# Mutating a minibinder against bacterial phosphoribosyl-AMP cyclohydrolase

Target sequence: MIKVLFTSAVLGMGIGTASLAGAYEVTHLGGDITEEQVIEAQKAWGEALVNISNTYENDGIEAASELAQLVIDSAYGYEMGPVLFKPTLAAAPQTFRTTPEGALAYFVGHSDEFPNDSGFALNGWQEVTIDNAAIFISGDTAMTVGNVSILDSDGNTTTVDKSWGYQLDDEGELRIVLHHSSLPFTE

Starting binder sequence: DDDDDEEIEEVMRKMERLMRRFKRKAATINRKFPGDPDVRMKLLRMLMQIFMKRIERLLERLQ

Computed backbone of the complex, before any changes:
């Protein structure tokens, strides 16, 4: 189950604290975006990743690709302009995915334009846990930094450092306009 | 009053745009998976979930 949901429930029931006792900072400089809305957007992203993996397993690449397209179109802000997307597994020289086609290729592969993409979403992901370090909300934008841990079907967990930037759209939904993901530095 | 009327009109315009977008995406799913009714139903359910969330957000503005 997604850890963000438990964290949000604890924060929502906690008296006056924003996170798990100082591990989760919230800055709010005005506007209509709420912390809850940010958490919901993060949770929806994690659920979508798992759904794409399951659709690939059960129904094949064409179905998974169409689902990924629906998710990208609804969750990312590519209709507003280039999304500032640098995913962990994109290899040089195509590391930035500023178009929806580049994002689709990253998530589901099978693209002649992005031949090095194996499809990050096709790896049998079972569960996504999001552990924010900080959330920064100002006006109609929000930004986060934290960890995302993703459990595969073999019981292995991959943990990445992740930054999201959100822009509120004119229908009241948060759209990802920045998505940076990397492995923690090791020597 | 006049501010309320403007808000209702704006929400209605956005609702119409949302419904057109939903119809386009549903048509694409139906066209791409003509022999796969289980896949079509799965994808249409996911599309409907996205659509209903957006409608809910727009309706919250009228409270």

The site on this enzyme is largely acidic. Along one target helix, L67 and L70 lie among D59, E62, E66 and D73, while a nearby turn and its flanking strands supply D169, D170, E171 and E173. The 63-residue binder lays its two helices across both regions.

Every structure and binding outcome here comes from computation, not measurement. Each candidate is made from the current lead, initially the starting binder. Residues below are the binder's unless assigned to the target.

## K25N

Problem: Briefly, what is K25N predicted to do to binding?

Solution: Impair it. K25, in the first helix, forms a salt bridge with target D73. Asparagine still touches target L70 but is short and uncharged, and the lost bridge probably explains the decline.

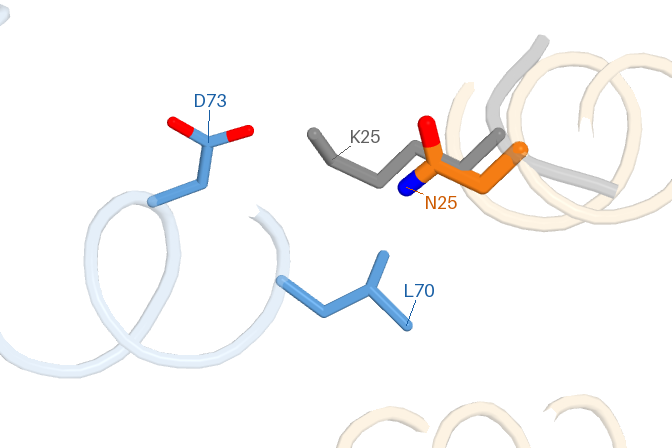
K25N beside target L70 and D73, with the old side chain gray, the new one orange and target residues blue. Dashes in these pictures mark polar contacts in a single prediction; the text counts only contacts that most of the models share.

## D1S+D2S+V39T+L47A

Problem: Would you keep D1S+D2S+V39T+L47A or drop it?

Solution: Drop it; predicted binding suffers badly. In the second helix, T39 loosens valine's contact with target D59, and A47 offers target L70 less nonpolar surface. Positions 1 and 2 make no lasting contact, so poorer packing is the likelier cause, though no mutation is isolated.

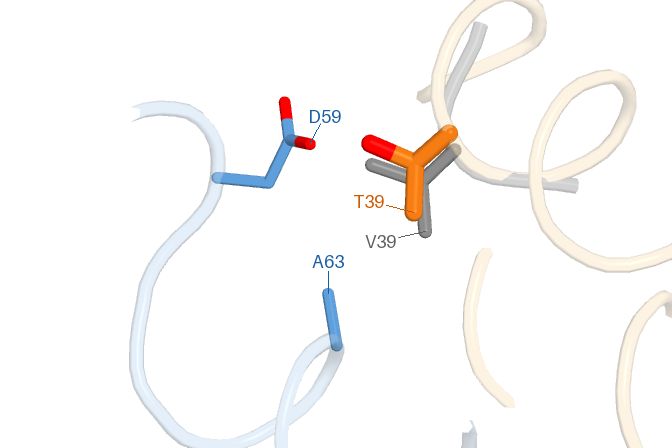
V39T with target D59 and A63.

## F33N

Problem: Rank F33N against the current lead: which is predicted to bind more strongly?

Solution: The current lead, by far. From the connecting loop, F33 rests against target E62, A63 and E66. Asparagine offers only a hydrogen bond to target E66, which also loses its salt bridge with K32. The ring's broad surface seems hard to replace.

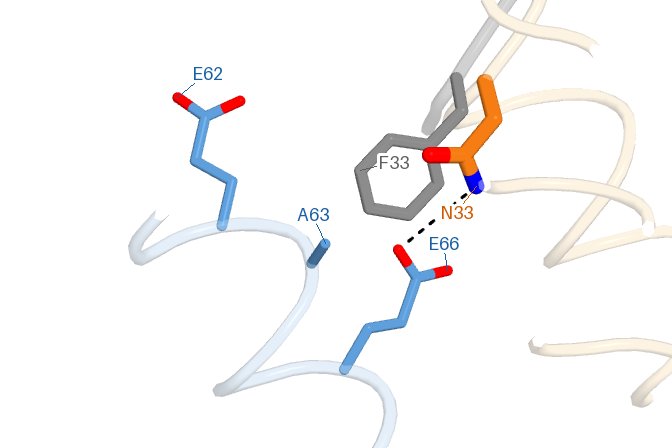
F33N with target E62, A63 and E66.

## K25T+I29N+R54M+R57S

Problem: Does K25T+I29N+R54M+R57S enhance binding?

Solution: No, it greatly reduces predicted binding. The candidate cannot be placed reliably, so its contacts are unknown. I29 only grazes the target in the current lead, but K25, R54 and R57 all form salt bridges, and removing their charges plausibly loosens both regions at once.

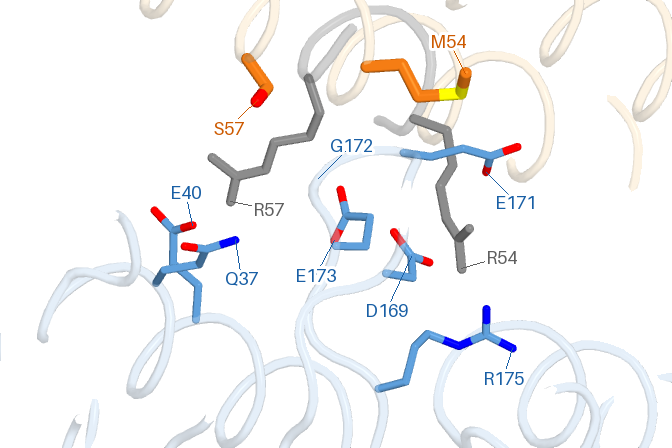
R54M and R57S overlaid on the current lead's pose, with target Q37, E40, D169, E171, G172, E173 and R175.

## L58K

Problem: Characterise the binding outcome of L58K.

Solution: Predicted binding is impaired. Near the binder's end, leucine lies against target E171, whereas lysine bridges to target E171 and E173. However, the binder shifts, I50 and K53 lose packing, and R54 loses its bridge to target E171. These losses may outweigh the new pairings.

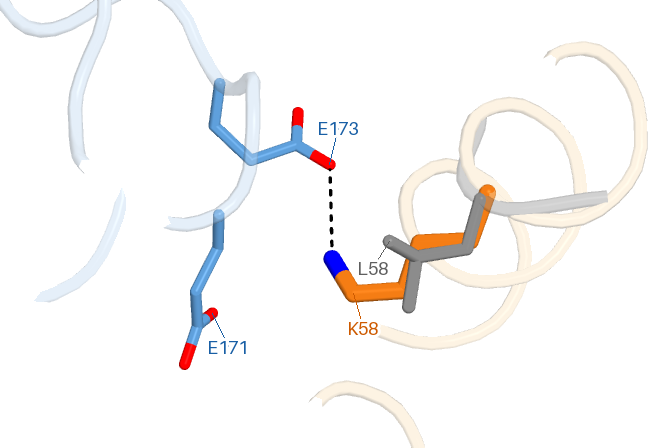
L58K with target E171 and E173, the old binder overlaid on the new pose.

## L18R

Problem: Is L18R likely to harm binding?

Solution: No, it is predicted to be neutral, and the starting binder remains the current lead. Arginine replaces leucine's packing against target E171 with a salt bridge, but approaches positive target R175. Meanwhile R21 switches from target E171 to E79. Gains and costs appear to cancel.

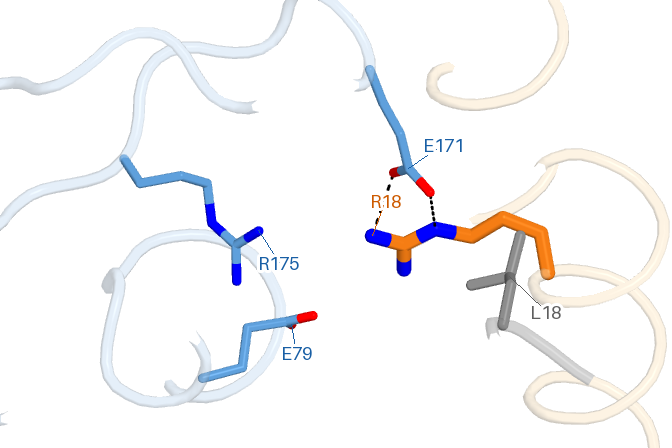
L18R with target E79, E171 and R175.

## Q49M

Problem: In brief, how does Q49M affect predicted binding?

Solution: It improves it, and this candidate becomes the current lead. Neither side chain at this second-helix position holds a steady contact with the target. R54 gains packing against target E171, but the contacts offer no direct explanation.

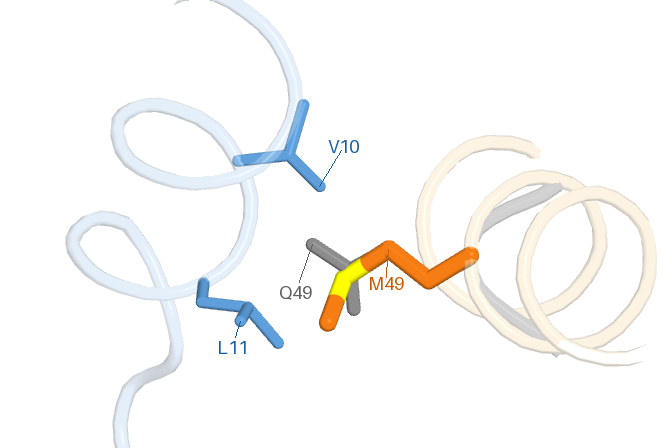
Q49M with target V10 and L11, the old binder overlaid on the new pose.

## L18V

Problem: Should L18V be kept or dropped?

Solution: Keep it; predicted binding improves, so it joins Q49M in the current lead. Valine preserves the contact with target E171, and neighbouring R17 now packs there too. A smaller side chain may let the first helix settle better against the acidic turn.

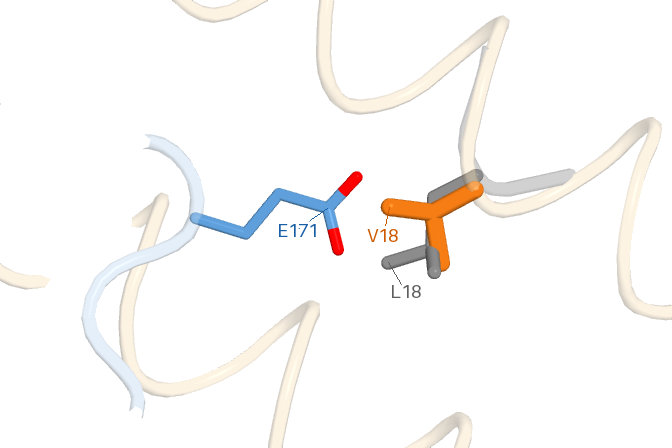
L18V with target E171.

## D36R+D38K+M46V+E56A

Problem: Which is expected to bind more strongly, D36R+D38K+M46V+E56A or the current lead?

Solution: The candidate appears stronger, and all its mutations carry forward. Loop residue R36 gains a hydrogen bond to the backbone of target D59, while V46 retains methionine's contact with target L67. Positions 38 and 56 stay out of contact. The new bond and a more positive charge could suit this acidic site, but credit belongs to the group.

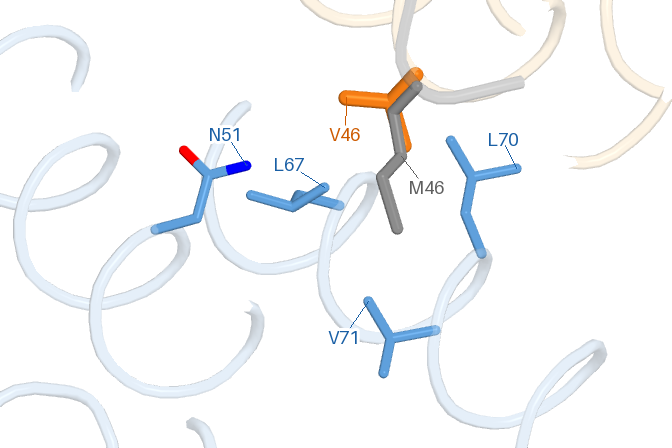
M46V with target N51, L67, L70 and V71.

## K14L+R17L+K25I+L47E

Problem: Does K14L+R17L+K25I+L47E strengthen binding?

Solution: No, computed binding weakens. Gone are K14's hydrogen bond to the backbone of target D170, R17's bridges to target D170 and E171, and K25's bridge to target D73. E47 adds an acid near target L70. Together they probably spoil the charge match.

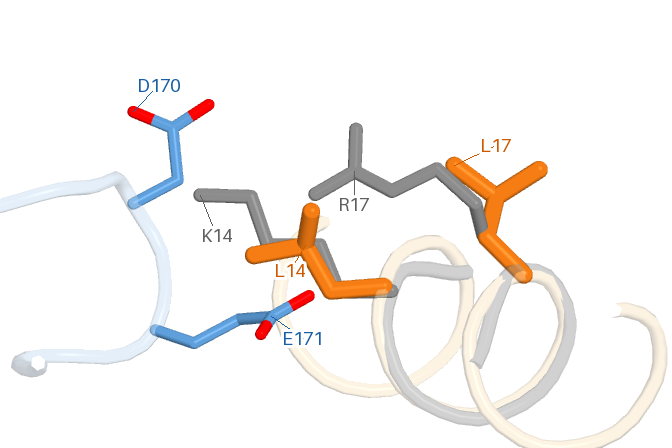
K14L and R17L with target D170 and E171.

## R54M

Problem: Describe the binding outcome of R54M.

Solution: Modelled binding is impaired. R54 bridges to target D169 and E171 and hydrogen-bonds to the backbone of target S74. Methionine merely brushes target E171 and E173. Arginine's polar network seems worth its closeness to positive target R175.

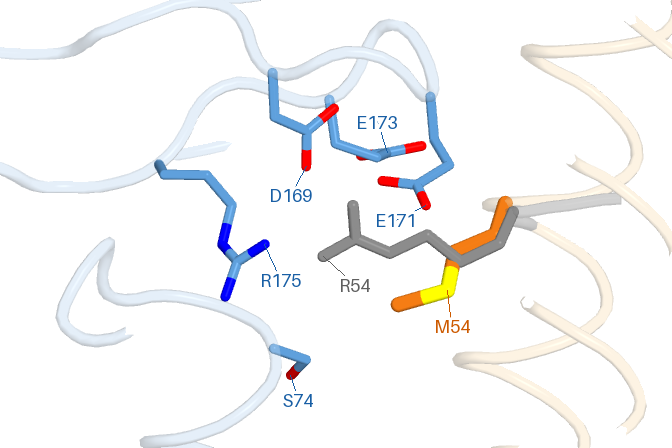
R54M with target S74, D169, E171, E173 and R175.

## L43F

Problem: Is L43F expected to harm binding?

Solution: Yes, severely. L43 sits against target E66 and L67. Phenylalanine also reaches target A63, yet R54 loses its bridge to target D169. The bulkier ring may disturb how the second helix sits.

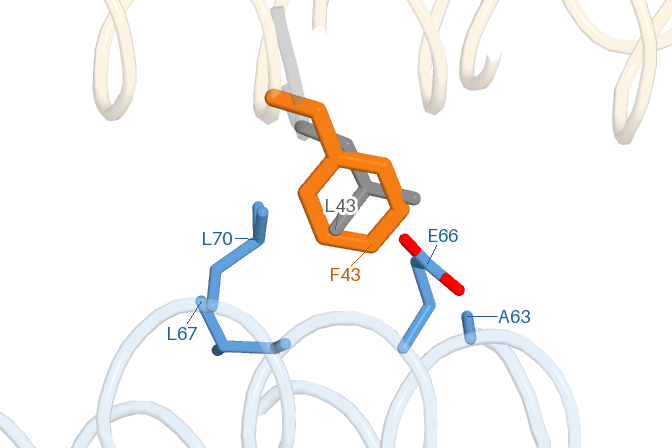
L43F with target A63, E66, L67 and L70.

## R17N+V39W+L43Y+L58K

Problem: Briefly, what does R17N+V39W+L43Y+L58K do to predicted binding?

Solution: It impairs it greatly. N17 lacks arginine's salt bridges, W39 leaves target D59 for E62 and A63, and the binder shifts. New backbone hydrogen bonds, from Y43 to target A63 and K58 to target E171, apparently cannot compensate. The result echoes L43F and L58K without isolating either position.

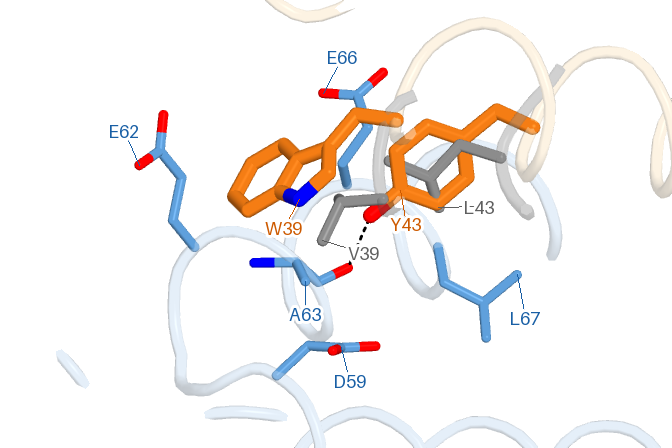
L43Y and V39W with target D59, E62, A63, E66 and L67.

## R61L

Problem: Would you keep R61L or drop it?

Solution: Either way, predicted binding hardly shifts, and the current lead stays. R61 only skims target D170 and leucine makes no lasting contact, so there seems little to lose.

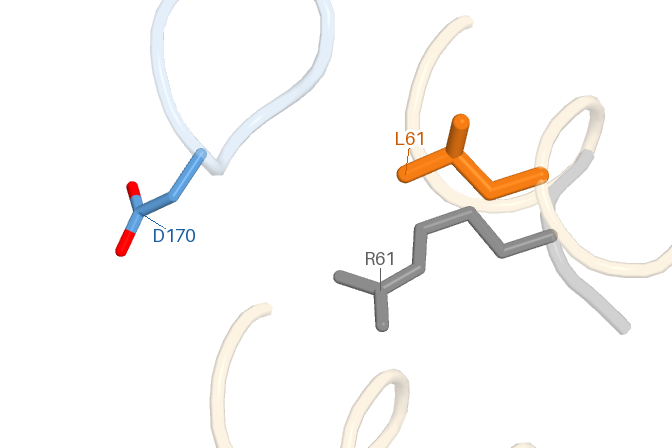
R61L with target D170.

## K38E

Problem: Rank K38E against the current lead: which has stronger predicted binding?

Solution: Neither; they look equivalent, and K38 stays. Although I29 loses its packing against target E66, neither residue at position 38 engages the target, which may be why charge reversal is tolerated.

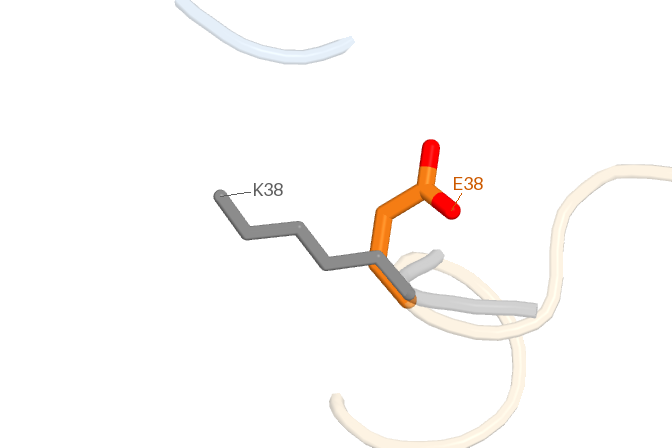
K38E, with no target residue near enough to draw.

## R21D+R45S+V46A+M52E

Problem: Does R21D+R45S+V46A+M52E enhance binding?

Solution: No, predicted binding is essentially unaltered, and the current lead stands. Positions 45 and 52 make no steady contact, but D21 forfeits the bridge to target E171 and A46 scarcely reaches target L67. The contacts do not explain why these losses cost so little.

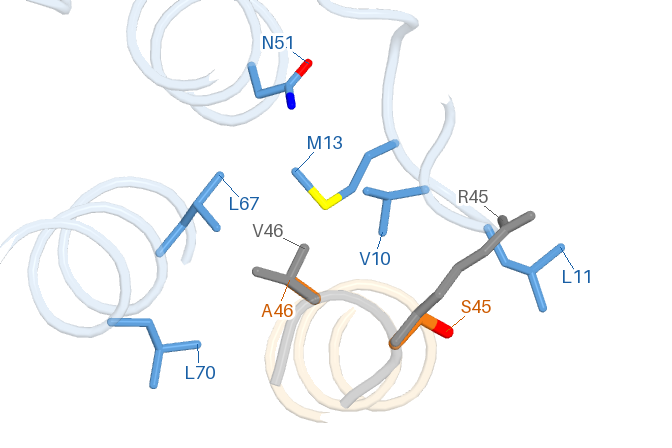
V46A and R45S with target V10, L11, M13, N51, L67 and L70.

## R21M+R36E+R57F+R61L

Problem: Characterise the binding outcome of R21M+R36E+R57F+R61L.

Solution: Predicted binding is heavily impaired. E36 loses the hydrogen bond to target D59, and F57 lies against target E171 and G172 without arginine's bridge to target E173. M21 also loses a bridge. Since earlier candidates tolerate losing R21 or R61, suspicion falls on positions 36 and 57, or on the combined loss of positive charge.

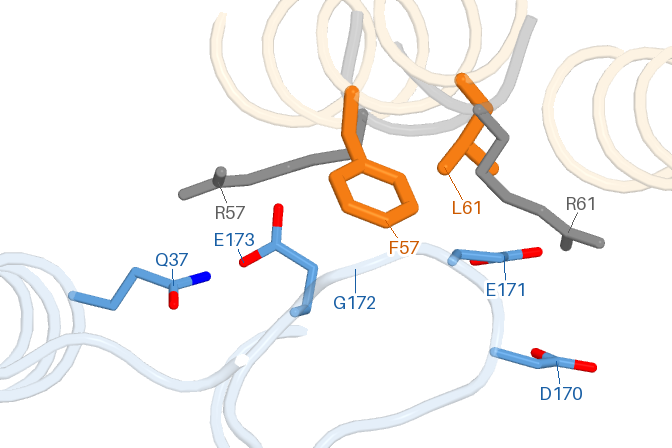
R57F and R61L with target Q37, D170, E171, G172 and E173.

## K25R+F33Y+V46A+I50V

Problem: Is K25R+F33Y+V46A+I50V likely to harm binding?

Solution: Yes, the predicted harm is large. R25 still bridges to target D73 and V50 still meets target S74. However, Y33 retains target E66 while losing target E62 and A63, and A46 only grazes target L67 and L70. Poorer ring placement and thinner packing may act together.

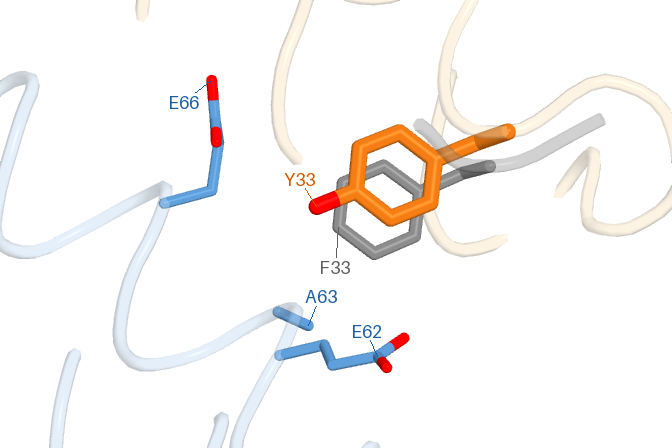
F33Y with target E62, A63 and E66.

## The final design

The best design carries L18V+D36R+D38K+M46V+Q49M+E56A. It is predicted to bind far better than the starting binder, with a confidently modelled interface.

Final sequence: DDDDDEEIEEVMRKMERVMRRFKRKAATINRKFPGRPKVRMKLLRVLMMIFMKRIARLLERLQ

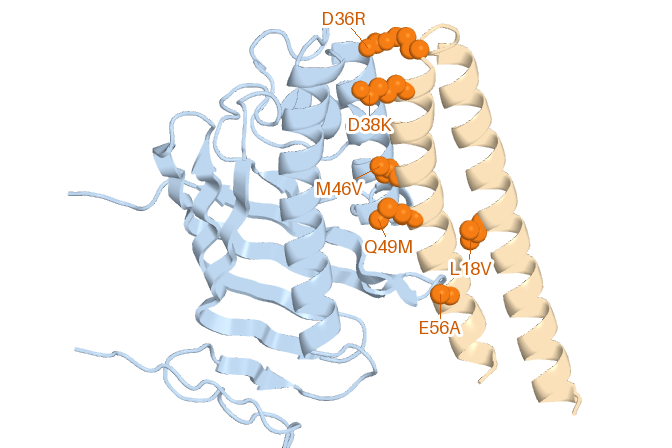
The final complex, with the target pale blue, the binder pale orange and mutated side chains as orange spheres.

## What this target wants

The predictions favor positive side chains that reach specific target acids. Single mutations support K25 opposite target D73 and R54 opposite target D169 and E171, while support for K14, R17, R36 and R57 comes only from combinations.

For packing, they favor phenylalanine at 33 and leucine at 43 against the target helix, with valine at 18 and leucine at 58 beside target E171. Methionine at 49 helps for unclear reasons, and positions 38 and 61 tolerate the changes tried singly.

They argue against neutralising K25 or R54, making position 33 small and polar, or putting an aromatic ring at 43. They also caution against adding charge indiscriminately, since the new salt bridges from positions 18 and 58 come with the loss of existing ones and bring no predicted gain.